# Designing a minibinder against a Bacteroidales LytTR-type domain

The target is an HTH LytTR-type domain-containing protein from Bacteroidales, and the sequence used may cover just one of its domains.

Target sequence: MSDFLIISTSTDLVRIAQDRIIYISSDGNYSTLILADGEARLVTYQLGQIEKLIAEQLGNSSGKAFIRIGKQLIINRKYIYYINLPKQQLILSDNSSNKYTVSPSREALKQLKELVESERE

The starting design is a helical minibinder of 65 residues: NGMIDVVFRKVMKKGLKSPRDQVREIRKQVRKYAKDNGIELSEEEFVEIVNETLNKVLRAKRAMQ

Predicted complex (target, then binder):
Amino acid sequence: MSDFLIISTSTDLVRIAQDRIIYISSDGNYSTLILADGEARLVTYQLGQIEKLIAEQLGNSSGKAFIRIGKQLIINRKYIYYINLPKQQLILSDNSSNKYTVSPSREALKQLKELVESERE
Amino acid sequence: NGMIDVVFRKVMKKGLKSPRDQVREIRKQVRKYAKDNGIELSEEEFVEIVNETLNKVLRAKRAMQ
Repeated sequence: MSDFLIISTSTDLVRIAQDRIIYISSDGNYSTLILADGEARLVTYQLGQIEKLIAEQLGNSSGKAFIRIGKQLIINRKYIYYINLPKQQLILSDNSSNKYTVSPSREALKQLKELVESERE
Repeated sequence: NGMIDVVFRKVMKKGLKSPRDQVREIRKQVRKYAKDNGIELSEEEFVEIVNETLNKVLRAKRAMQ
């Protein structure tokens, strides 16, 4: 069981602690990892490939920690801070209180809000 | 690397707040610089330059806060 996501290409390797990943966005054929403390990294993996790496490397519990939202986002559930359906606004907050705003569809946010509400149980 | 410094200055001038927007702008400016100067970049070279520039941009923005 690993607490790190390893993204390896023919020329390099990136090793990122799971807790540093705030969200991951699709960026054409590449993905951008949005990391804690306002850091970011472009990688040559498509979002679906990263989703597969998360499932394989971080296990079933870690796979539940990262939620795919539509075609363009994977978010770390740990950092969900604020959801506003009319504004189509999702705000994530890292441990240093940096805020990260994304705007998924209202339907995707509604499903996410329901998922988060079920955690009370 | 002179490309990184040129792209860095152009991106900082835009005043972009989100890292995603900064990455998009950096990618745009790297491609433009390469085209304007007849430089061919492999995928690996392109991504390295983008990430080096991004790190420089993000560190500069933290220093201004």

The site is a patch of target strands, including S25, T32, I34 and the stretch from G38 to V43, bordered by loop residues such as D27, Y30 and T44. The binder meets it with helices 2 and 3.

All structures and binding outcomes here are computed, not measured. Each round modifies the incumbent, the best design so far, and is judged against it.

## Round 1: V23L

Variant V23L is predicted to lower affinity. On helix 2, V23 rests against target T32. Leucine keeps that contact and reaches target L42, but binder R20 loses touch with target S25, so the extra bulk may displace its neighbors. V23 stays.

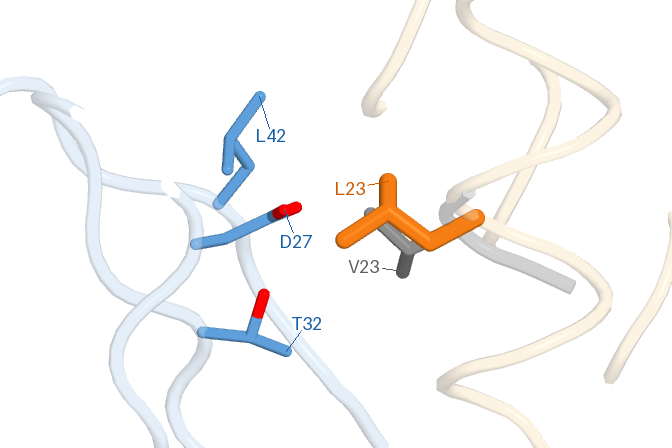
V23L beside target D27, T32 and L42, with the old side chain gray, the new one orange and target residues blue. These views use one predicted model apiece and draw its polar contacts as dashes; the discussion ignores those that don't recur across predictions.

## Round 2: N51A and L58H

Against the incumbent, N51A with L58H computes as strongly negative for binding. On helix 3, N51 lies against target R41 and L42 and hydrogen-bonds to the L42 backbone, while L58 covers target E39 and A40. The variant cannot be placed reliably on the target. Alanine cannot make that side-chain hydrogen bond and histidine is more polar than leucine, so either could be responsible. Both are dropped.

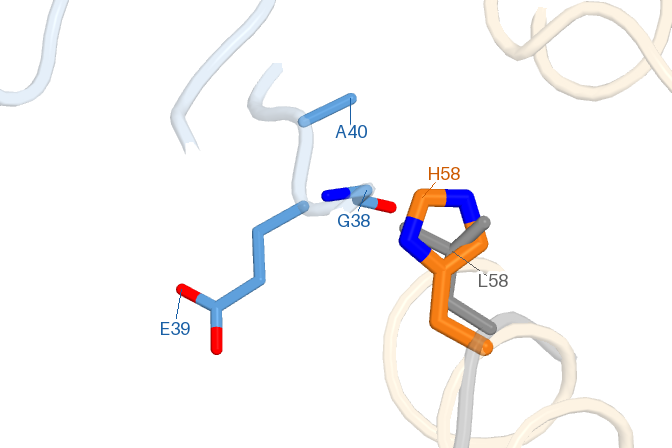
L58H near target G38, E39 and A40, with the variant laid onto the earlier design's pose.

## Round 3: R20I

R20I is predicted to be favorable for binding. The helix 2 arginine touches target S25, whereas isoleucine settles against T32 and I34. A branched hydrocarbon probably suits their nonpolar surfaces better than a long, charged side chain. This variant becomes the incumbent.

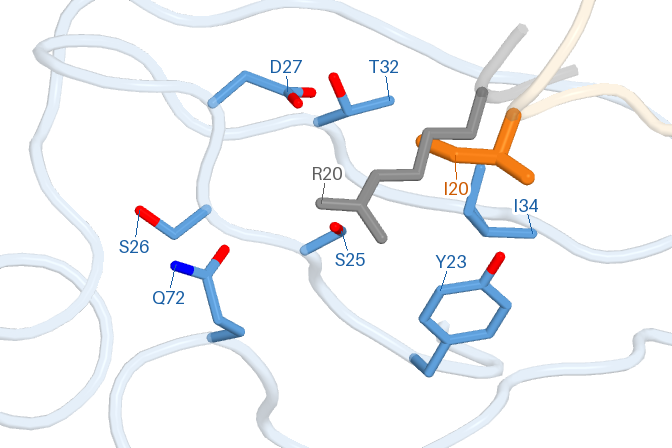
R20I among target residues including S25, T32 and I34.

## Round 4: V50I

The modelled effect of V50I is to weaken binding. Either residue at this helix 3 position contacts target L42. Binder I20 gains target S25, but binder R27 loses L42 and binder R62 loses a salt bridge to target E39. The added carbon may shift the helices, and V50 is kept.

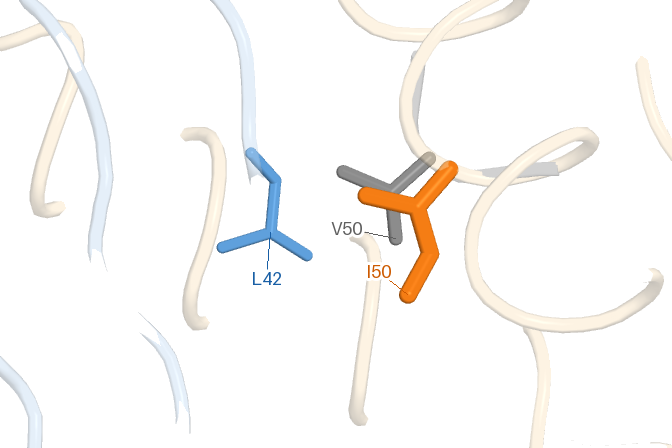
V50I beside target L42.

## Round 5: P19H and I20K

Together, P19H and I20K seem to diminish predicted affinity. On helix 2, histidine trades proline's contact with target G38 for one with I34 and a hydrogen bond to Y23. Lysine leaves target T32 and I34 to hydrogen-bond with Q72. Binder V23 also loses T32, and binder R27 and V47 lose L42. The new polar contacts apparently fail to repay the lost packing, and the pair is discarded.

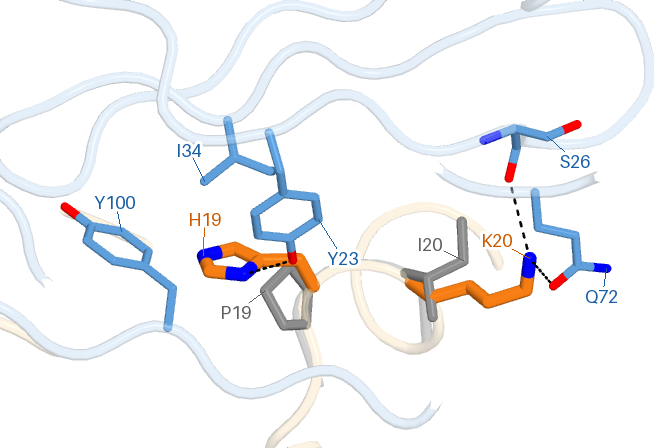
P19H and I20K near target Y23, I34 and Q72, with the old binder laid onto the new pose.

## Round 6: E43I

Variant E43I is modelled as affinity-lowering. In the incumbent, this helix 3 glutamate leans on target Y30. Isoleucine does so too and adds T44, so the contacts do not explain the decline. The incumbent stands.

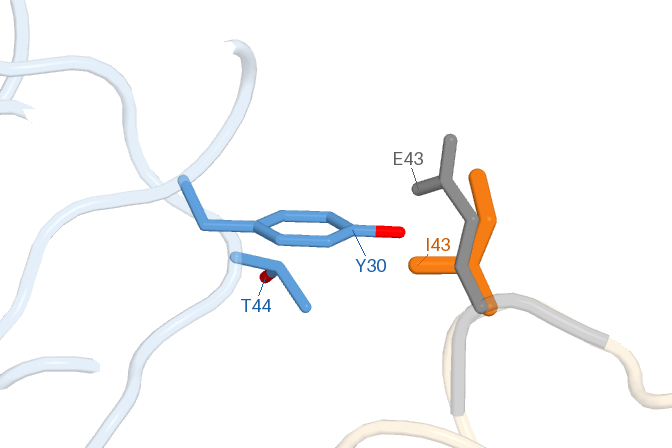
E43I beside target Y30 and T44.

## Round 7: R27M and K56L

The computed outcome of R27M with K56L is positive for binding. On helix 2, methionine gives up arginine's salt bridge to target D27 but keeps contact with L42, a natural partner for a flexible, nonpolar side chain. Position 56 on helix 3 has no consistent target contact as either residue. That makes R27M the likelier cause, though it is not tested alone. Both are carried forward.

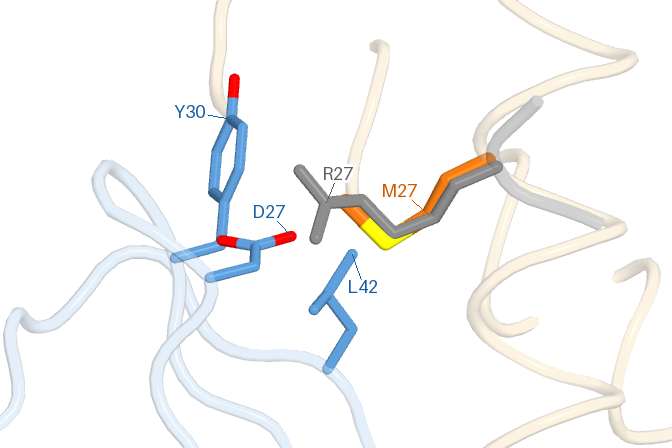
R27M near target D27, Y30 and L42.

## Round 8: I20M

I20M is predicted to be unfavorable for binding. Methionine keeps target T32 but swaps I34 for S25, and binder P19 loses target G38. Binder E43 gains a hydrogen bond to target Y30 and a contact with T44, and binder E44 reaches T11. These gains apparently do not offset the looser fit around I34, so I20 remains.

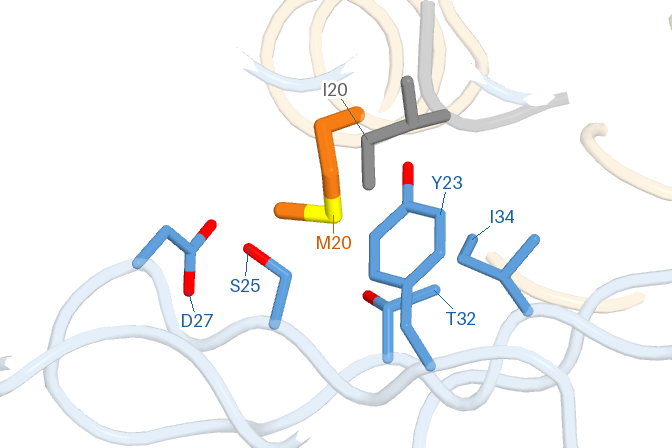
I20M among target residues including S25, T32 and I34.

## Round 9: E43P

What E43P does to modelled binding is strengthen it. Proline keeps the contact with target Y30, and binder F46 now reaches target L42. Proline often sits well against aromatic rings and near the start of a helix, so it may help seat helix 3. This variant is the new incumbent.

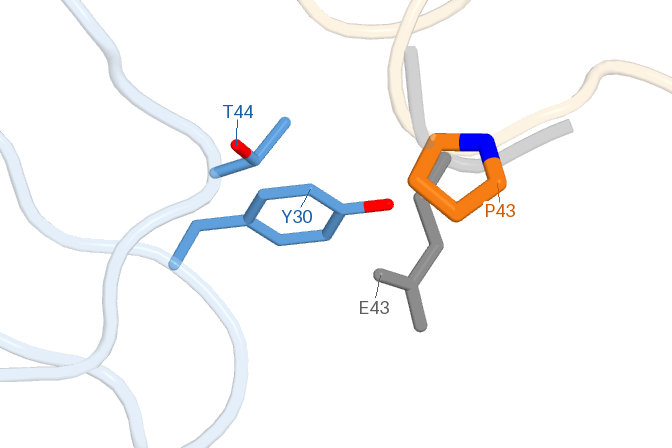
E43P beside target Y30 and T44.

## Round 10: I20L and P43H

I20L with P43H seems to leave predicted affinity intact. Leucine holds target T32 and I34 and adds S25. Histidine stays against target Y30 and hydrogen-bonds to it, while binder F46 loses L42. Both may be adequate substitutes, or their effects may cancel. Neither is adopted.

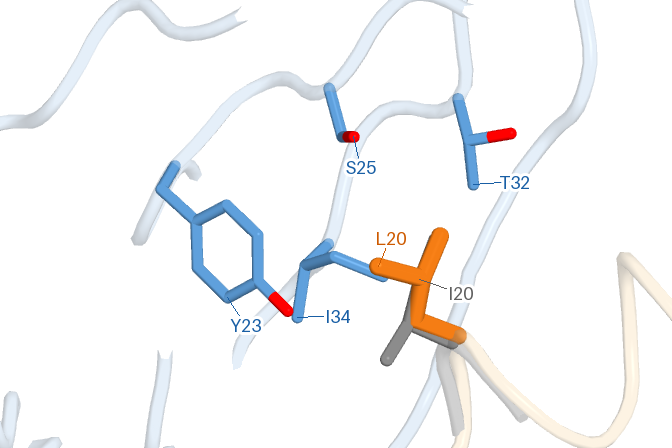
I20L near target Y23, S25, T32 and I34.

## Round 11: P19H and P43R

The variant with P19H and P43R is predicted to lower affinity. Histidine contacts target G38 and A40 and hydrogen-bonds to the G38 backbone. Arginine stays on target Y30 and bonds to the backbones of N29 and T44. Binder I20 gains target Y23 and S25, but V23 loses T32, F46 loses L42, and R62 loses its hydrogen bond to the target D37 backbone. The larger residues may disturb the fit, and both prolines stay.

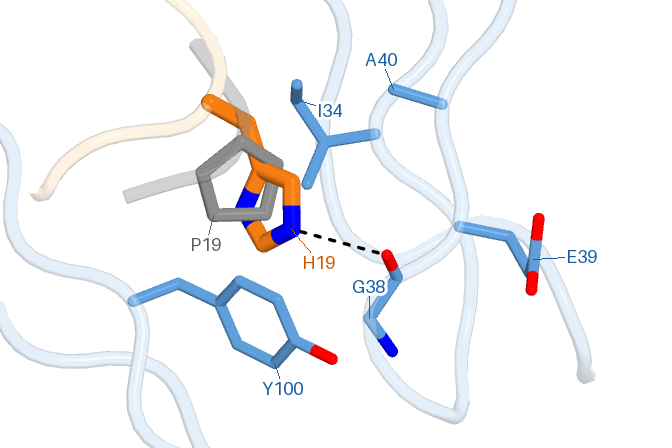
P19H near target I34, G38, E39 and A40.

## Round 12: L54V

Against the incumbent, L54V computes as flat for binding. The shorter helix 3 side chain still meets target A40, and binder L58 gains G38. Leucine's full length seems unnecessary here, but with no clear gain L54 is retained.

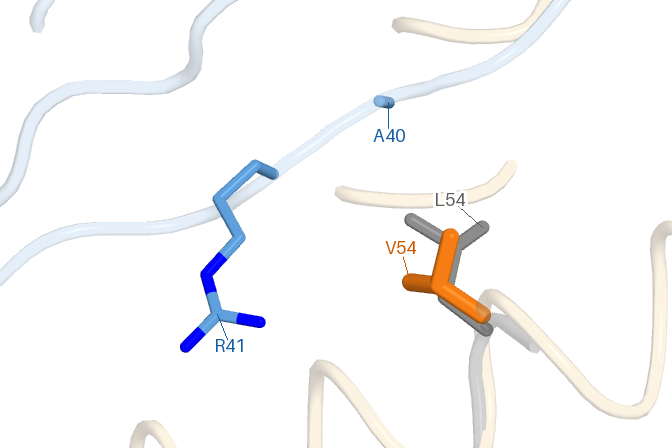
L54V beside target A40 and R41.

## Round 13: V23T and V47A

V23T with V47A is predicted to be neutral for binding. Threonine, similar in shape to valine, keeps target T32. On helix 3, V47 contacts target Y30, L42, V43 and T44, whereas alanine only grazes L42 and T44. Binder M27 gains target D27. The contacts do not explain why so much lost packing is tolerated. The incumbent is unchanged.

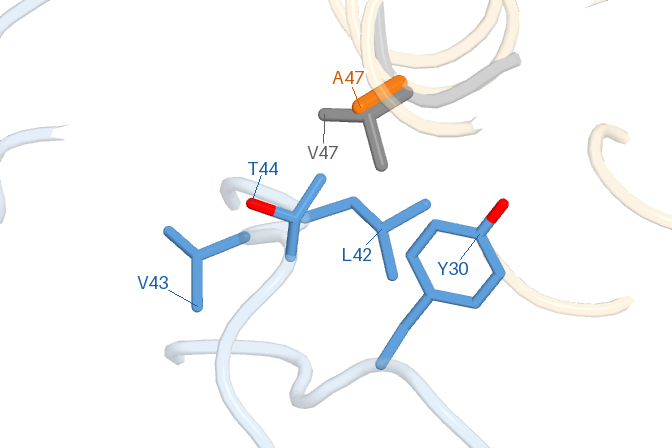
V47A facing target Y30, L42, V43 and T44.

## Round 14: I20M and R31Q

The modelled effect of I20M with R31Q is to leave binding about as it is. Unlike in round 8, methionine keeps both target T32 and I34, which may be why it is tolerated. On helix 2, R31 only brushes target D27 and Y30, and glutamine makes no lasting contact. Neither replacement is kept.

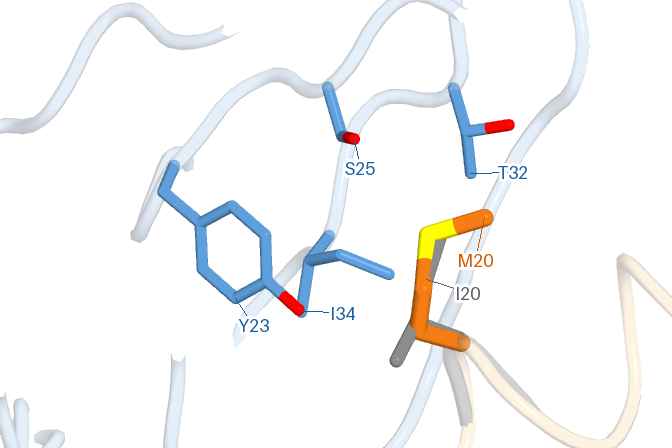
I20M near target Y23, S25, T32 and I34.

## Round 15: P19V and L56K

P19V with L56K appears to preserve predicted affinity. Valine extends proline's contact with target G38 to I34 and A40, while position 56 still has no regular target partner. Binder R24 gains a salt bridge to target D27, which M27 also touches. Restoring lysine without evident cost fits a minor role for position 56, although P19V could mask a loss. The incumbent holds.

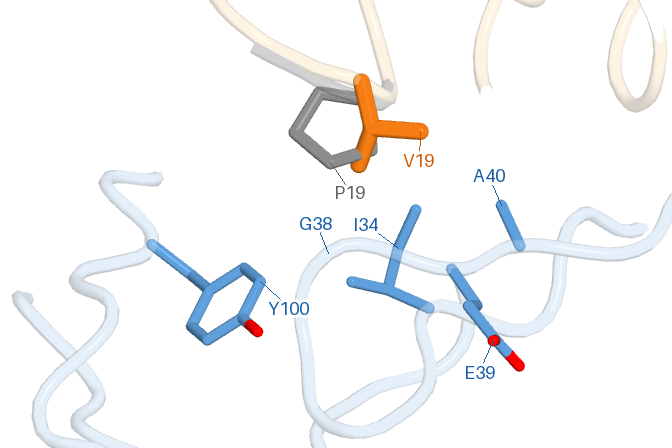
P19V near target I34, G38, E39 and A40.

## Round 16: V47I

Variant V47I is modelled as affinity-lowering. Isoleucine meets the same target residues as valine, Y30, L42, V43 and T44, but binder R62 loses its hydrogen bond to the target D37 backbone. Extra bulk may tilt helix 3 and loosen its far end. V47 stays.

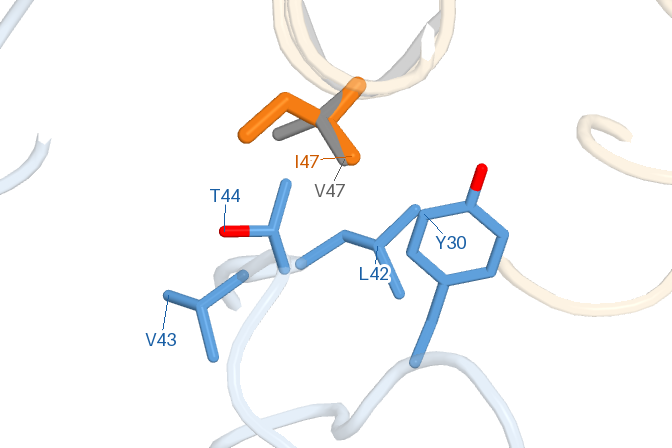
V47I against target Y30, L42, V43 and T44.

## Round 17: L54Q

The computed outcome of L54Q is flat for binding. Glutamine only skims target G38 and A40, where leucine rests on A40, and binder L58 gains G38. As with L54V, that neighbor may compensate. The replacement is not adopted.

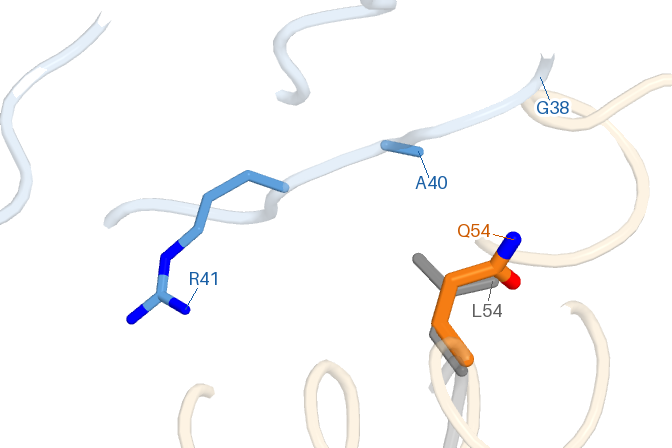
L54Q near target G38, A40 and R41.

## The resulting design

The best design is the incumbent from round 9, carrying R20I, R27M, E43P and K56L. It is predicted to bind far better than the start, with a confidently modelled interface.

Final sequence: NGMIDVVFRKVMKKGLKSPIDQVREIMKQVRKYAKDNGIELSPEEFVEIVNETLNLVLRAKRAMQ

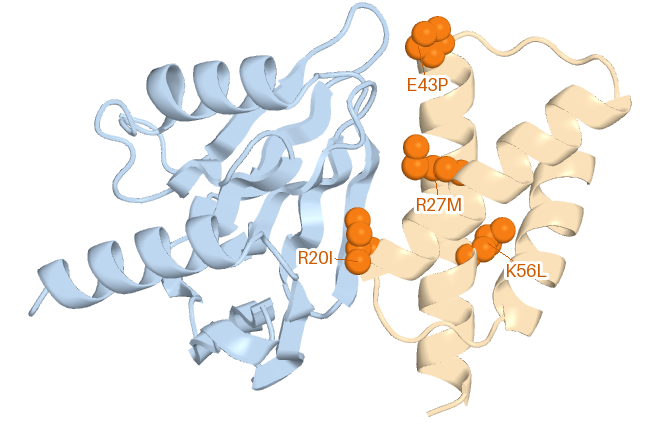
The final complex, with the target pale blue, the binder pale orange and side chains that differ from the start as orange spheres.

## What this target wants

The predictions favor a largely nonpolar face over target T32, I34, L42 and Y30. On binder helix 2, that means isoleucine at 20 reaching T32 and I34, a valine-sized residue at 23, and probably methionine at 27. On helix 3, they favor proline at 43 against Y30, with F46, V47 and V50 gathered around L42.

Binder N51, bonded to the target L42 backbone, and L58 are best preserved, since replacing them together brings the largest predicted loss. Binder R62 adds polar contacts to target D37 and E39, while position 54 tolerates a smaller or polar residue.

Avoid enlarging the valines at 23, 47 and 50, and avoid long, positively charged residues at 20. Be wary of trading packing for hydrogen bonds: both variants containing P19H gain such bonds, yet are predicted to bind less well.